Changes to a minibinder against a Myxococcales UPF0102 protein

An exposed isoleucine near the N-terminus marked one end of the site on the UPF0102 protein CMH52_13350, from a Myxococcales bacterium. From there the site ran along a helix and across to a neighbouring loop, covered mostly by the second helix of an 87-residue minibinder. All structures and binding outcomes here were computed, and none was measured.

Target: MTIRRALGDVAEQMAADHLMDAGYEILERNWTCRQGEIDLIARLDKTLVFVEVRSSSTAFLVGADVTVTAGKQRRVCTAADLWLDRNAPSQLDVRFDVIAVEHGQSELDGLEHYEDAFTAPWAI

Starting binder, the first lead: MKEEAVKELYEKFKEKAKKLEDEEIKELLFAIFFYAHFSVRRNKSSVLNYIEVILSYLKKKSPKERKNIMKLIELIMILIEEIAKAQ

Predicted structure:
């Protein structure tokens, strides 16, 4: 495992731990299809949540992009649609969240959970 | 007590990290420190696995850089023990 891979792993683990502590069930990690990838898929009650994990910009984060571009949002939504087709969950609300993880030298508090951070154009 | 001790430990960690030359290892060390402190479900084994990644790179480092990296790892281990005592 490379240093860069381990950095990504830490951020995803922190996001997963946050969700589990908040009562979510983690359904998938790093789910991949040809059209895109979803970092985490989770469920809370009747809400199915597709989660994008971002690392915060700090002096130590080289090249990190904490902004989810319109193109990235489209790819995540396309991947989510495929997951929904394959798993056919009935009567669930669908939500797209962003979890930003900050490794700040100035602050120890660095996880922000943005619920409903973007909406799919096909949202049911 | 726990929060005050962690804050002091973090300031010491930041000061010693200034001596590191490898920016990627430095970044991962900060991420590990934050994970060990932040995650309620933190697993001592997970922290140790990430530290082992850093250890695998030490043979390529100068003796001075290895020593500096090991000092920061020691501070992370102290953090884990302090958190375990508070639980």

The first mutant was E27K+Y50P. Binder E27, in helix 2, formed a salt bridge with target R4 and touched L7, while Y50, in helix 3, lay against target D9 and V10. The predicted consequence was far worse binding, with no reliable placement of the binder. Charge repulsion from R4, a helix disrupted by proline, or both could have been responsible.

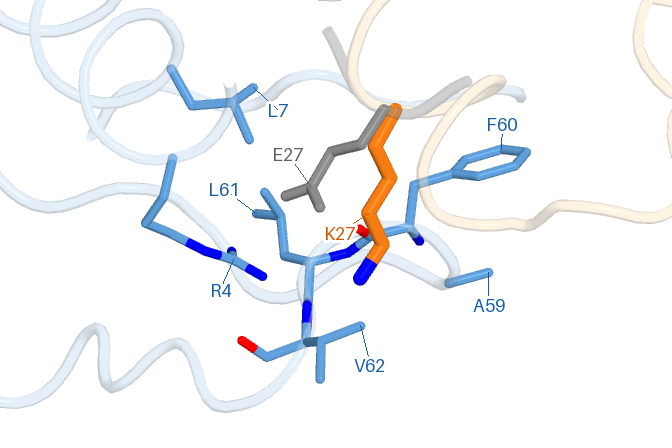
E27K laid onto the starting pose near target R4 and L7, with the old side chain gray, the new one orange and target residues blue. Each close-up shows one of several predicted models, with close polar atoms joined by dashes; some don't hold up in repeat predictions, and the text doesn't count them.

L28Y+F30Y changed two helix 2 residues: L28 sat against target I3, A6 and L7, and F30 against target Q105. When the pair was introduced, predicted binding weakened. Both tyrosines kept those partners, but binder R41 lost its salt bridge to target D21. Tyrosine may have been too bulky or polar for the greasy patch around I3, though neither change was tested alone.

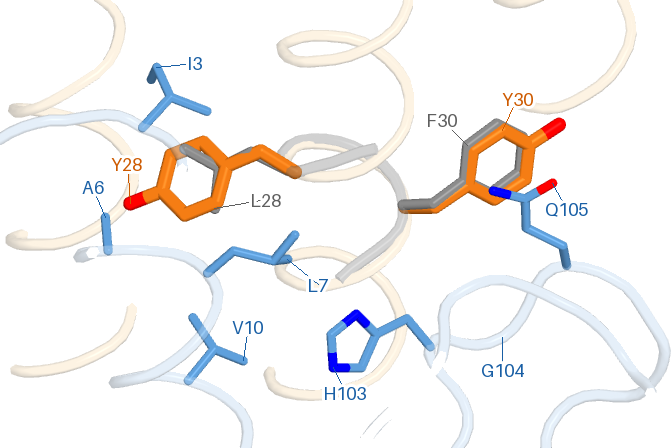
L28Y+F30Y with target I3, A6, L7 and Q105.

E27D+Y35M shortened the acid facing target R4 and replaced a helix 2 ring resting on target V10, Q13 and M14. The substitutions were about neutral for predicted affinity, and neither was kept. D27 traded the salt bridge for a hydrogen bond to target Q105. M35 lost Q13 but still covered V10 and M14, which may have sufficed.

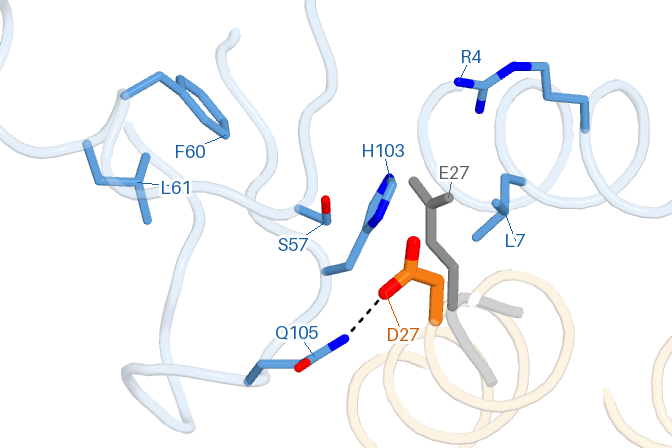
E27D with target R4, L7 and Q105.

E27Q+Y35P altered the same R4 partner and the same ring over target V10, Q13 and M14. The computed call was that binding was sharply down, and no dependable complex emerged. Proline, lacking the backbone NH that a helix needs, was the likelier culprit.

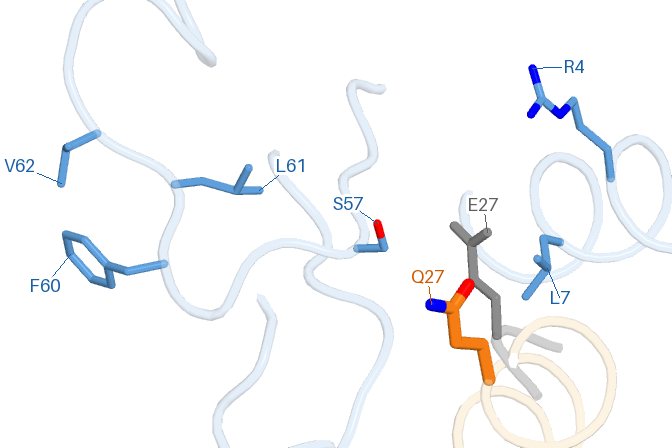
E27Q with target R4 and L7.

E27D alone shortened the side chain touching target R4 and L7. Predicted binding held, and the lead stayed unchanged. This time the aspartate kept both contacts, salt bridge included, so the extra length of glutamate seemed dispensable.

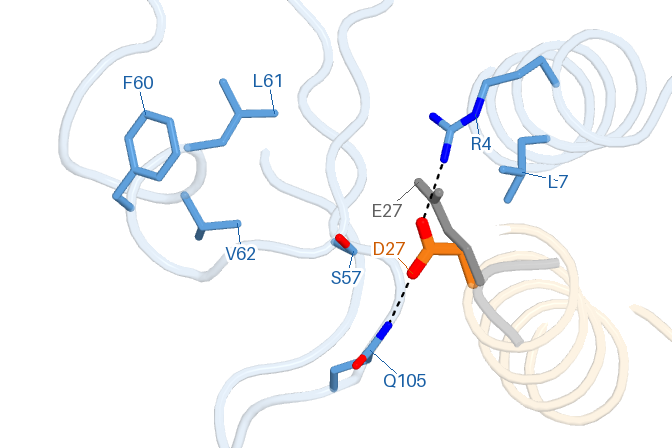
E27D with target R4, L7 and S57.

In E24M+K26W, both in helix 2, E24 had touched target I3, while K26 had no lasting partner. With these changes, modelled binding weakened. M24 reached target I3 and R4, and W26 met target Q105, but binder E27 lost its salt bridge. The added packing apparently did not repay the disturbance near R4.

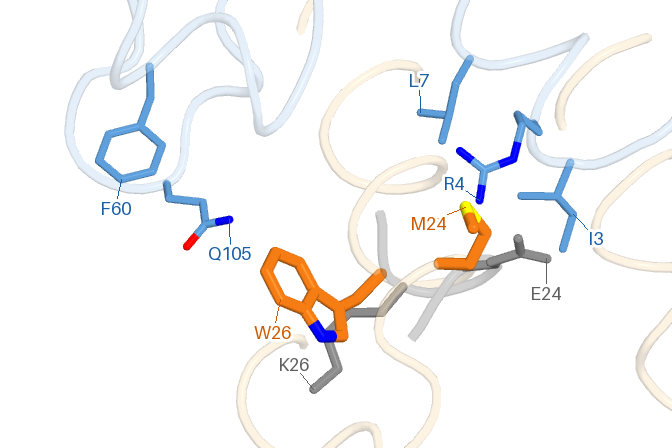
E24M+K26W with target I3, R4 and Q105.

Y50W enlarged the helix 3 ring lying on target D9 and V10. The substitution enhanced predicted affinity and became the current lead. W50 kept both neighbours and reached target Q13, while binder Y35 gained contact with target D17. The broader indole probably covered the target helix more fully.

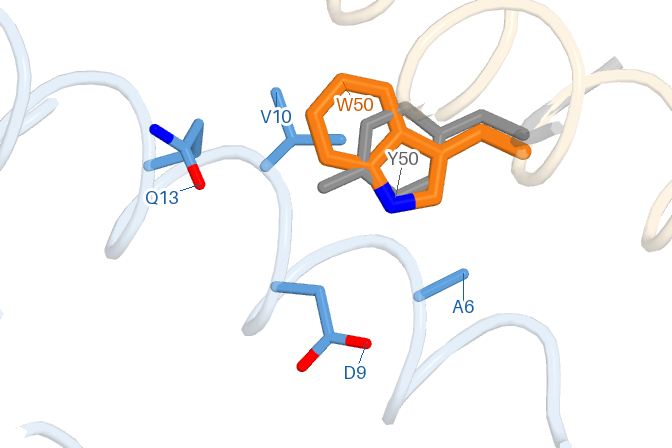
Y50W with target D9, V10 and Q13.

A31Q+I54M changed A31, tucked against target V10 and H103 from helix 2, and I54, which grazed target I3 from helix 3. Here the prediction was that binding was far down. Q31 hydrogen-bonded to H103 and M54 remained peripheral, but binder E24 lost target I3 and E27 lost its salt bridge. Glutamine may have wedged open a space sized for alanine.

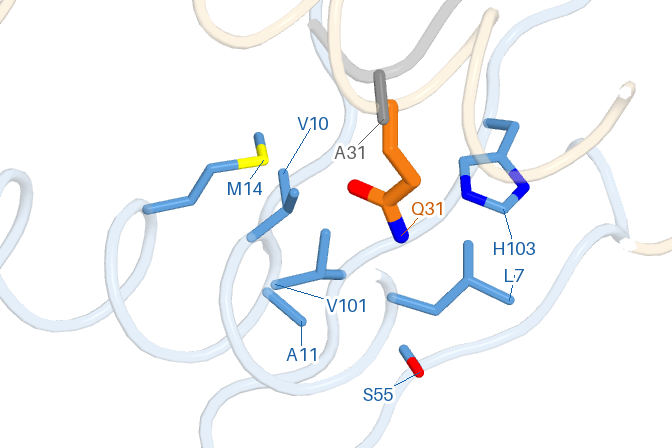
A31Q with target L7, V10 and H103.

E27D+S39T changed E27, now touching target R4, L7 and S57, and the loop residue S39, hydrogen-bonded to target D17. Computed binding held, and the mutant was set aside. D27 retained only L7, and T39 touched D17 without the hydrogen bond, suggesting that neither polar link was essential.

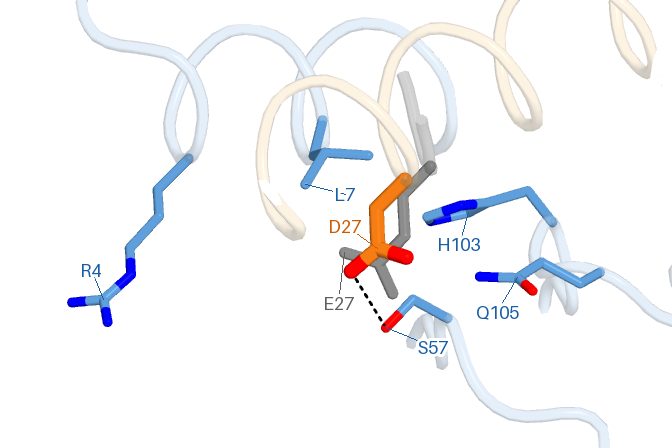
E27D with target R4, L7 and S57.

E27Q removed the charge paired with target R4. When it entered the current lead, predicted binding was essentially unchanged, so it was not kept. Q27 touched only target L7. An exposed salt bridge may gain little over solvation by water, and this tolerance pointed to proline as the cause of the E27Q+Y35P result.

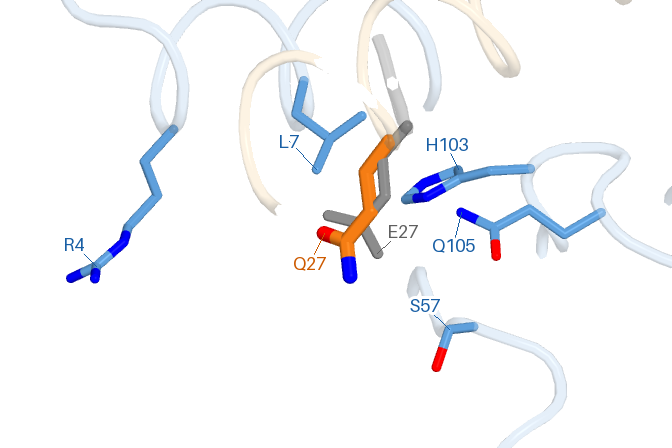
E27Q with target R4, L7 and Q105.

E24D+Y57F changed E24, by now touching target I3 and paired with R4, and Y57, which rested on I3 from helix 3. The pair was neutral for modelled affinity and was not adopted. D24 kept I3 and the salt bridge, and F57 kept I3, so the tyrosine hydroxyl appeared unnecessary.

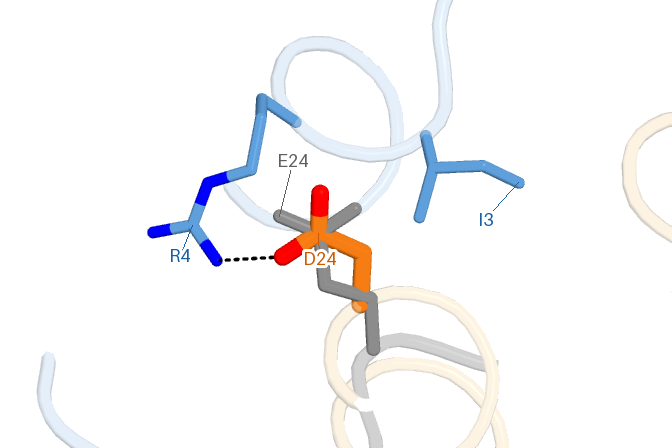
E24D with target I3 and R4.

In Y10W+I83K, helix 1 residue Y10 had only brushed target Q105 and D109, and I83, in helix 4, had no steady partner. The computed call was that binding was up, and this became the current lead. W10 lay against target Q105, E107 and L108, while binder F33 gained L108 and F34 gained target E102 and H103. K83 stayed off the target, so better coverage of the loop by tryptophan was the likelier explanation, although it was not isolated.

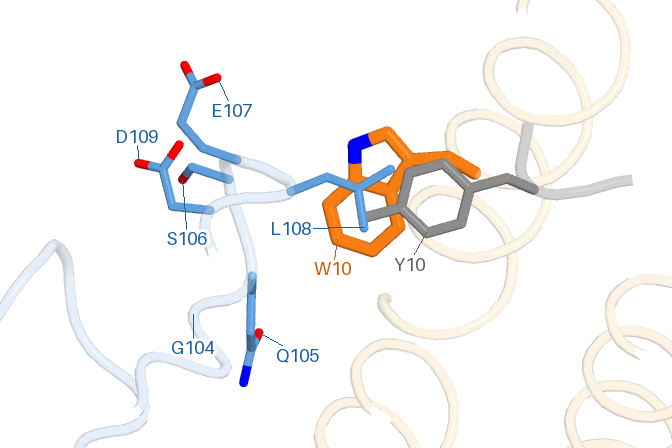
Y10W with target Q105, E107 and L108.

F34A+Y35M replaced adjacent helix 2 rings. F34 contacted target E102, H103, L108 and D109, while Y35 lay on target Q13 and M14 and now hydrogen-bonded to D17. Predicted binding worsened. A34 only grazed target M14 and L108, and M35 covered target V10, Q13 and M14 without the hydrogen bond. Since Y35M had been tolerated in an earlier background, the gap left by alanine probably mattered.

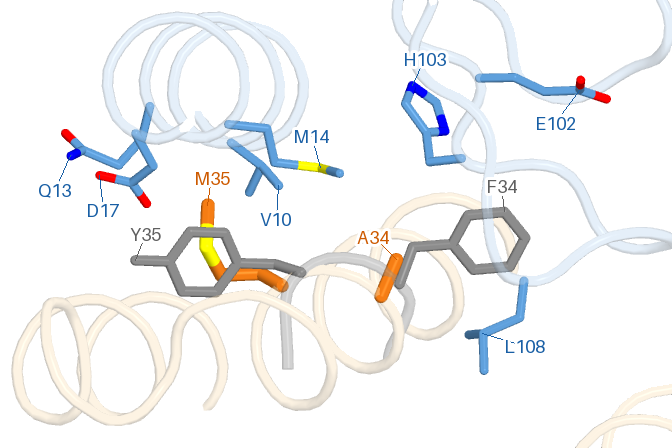
F34A+Y35M with target M14, D17, H103 and L108.

Y35L by itself removed the ring that touched target Q13 and M14 and bonded to D17. On its introduction, modelled binding weakened. L35 touched only target V10 and M14, and binder V40 and R41 lost contacts near the end of that helix. Leucine could not replace the bond to D17, which had been absent from the lead when methionine was tolerated.

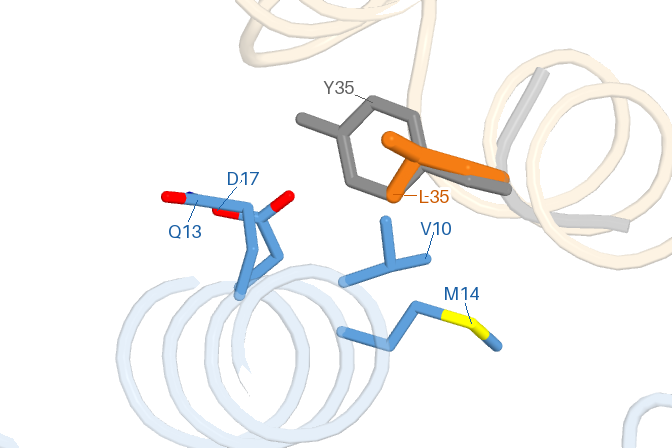
Y35L with target V10, Q13, M14 and D17.

E27G+Y35H changed that tyrosine along with E27, which now paired with target R4, hydrogen-bonded to S57 and touched L7 and H103. The substitutions greatly reduced predicted affinity. G27 scarcely met the target, and H35 kept Q13 and M14 but missed D17. Unlike aspartate or glutamine, glycine gave up most of the packing on L7 and may have loosened helix 2, though the two effects were not separated.

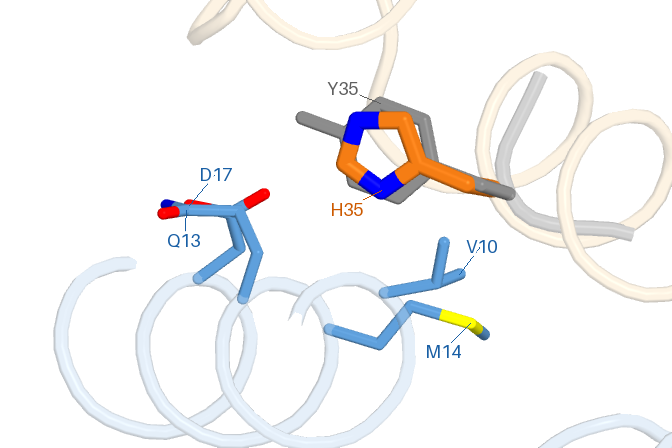
Y35H with target Q13, M14 and D17.

F30A+Y57F changed the rings resting on target Q105 and I3, respectively. The prediction was that binding was down. F57 still touched I3, but A30 had no partner, and binder F33 lost target L108. As Y57F had been tolerated alongside E24D, lost support for the target loop seemed the likelier cause.

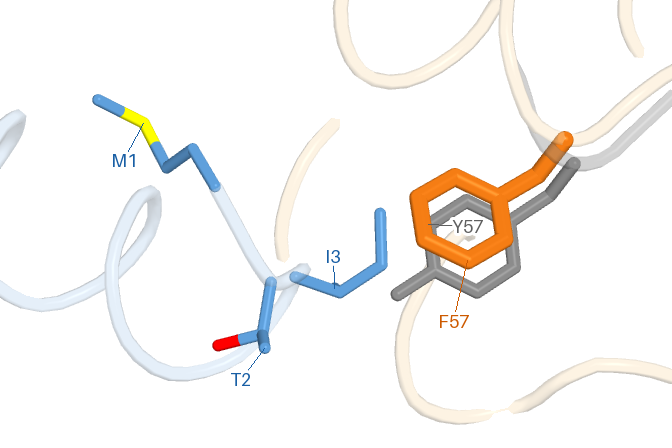
Y57F with target M1, T2 and I3.

F34K+V40M replaced the ring against target E102, H103, L108 and D109, and a loop valine touching target D21. Predicted binding improved, and both changes were kept. K34 formed a salt bridge with E102, hydrogen-bonded to the backbone of target E102, G104 and E107, and still lay against H103 and L108. M40 simply kept D21. Lysine probably supplied the reach that alanine lacked, plus a charge suited to the loop's carbonyls, though it was not tested alone.

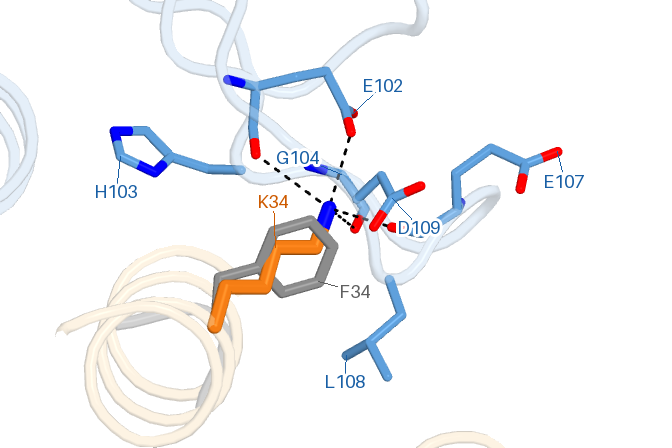
F34K with target E102, H103, G104, E107 and L108.

The best design overall carried Y10W+F34K+V40M+Y50W+I83K. It had a confidently modelled interface and was predicted to bind far better than the starting binder.

Final binder: MKEEAVKELWEKFKEKAKKLEDEEIKELLFAIFKYAHFSMRRNKSSVLNWIEVILSYLKKKSPKERKNIMKLIELIMILIEEKAKAQ

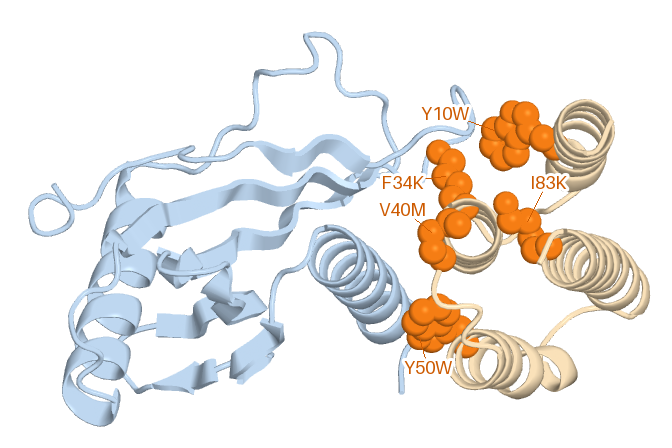
The final complex, with the target pale blue, the binder pale orange and side chains that differ from the start as orange spheres.

Along the target helix, the predictions favored tryptophan at binder position 50 over target D9, V10 and Q13, and tyrosine at 35 covering target M14 and reaching D17. The best design kept L28 and an aromatic ring at 57 against target I3, and a small A31 between target V10 and H103. At the target loop, the predictions favored tryptophan at binder position 10, phenylalanine at 30, and a long, positive side chain at 34 aimed at target E102 and nearby carbonyls. Binder position 27 accepted glutamate, aspartate or glutamine, each touching target L7.

The predictions disfavored leucine at binder position 35. With less certainty, because these came in pairs, they also disfavored proline or glycine in the contacting helices, lysine facing target R4, extra bulk at binder positions 28 or 31, and alanine at 30 or 34.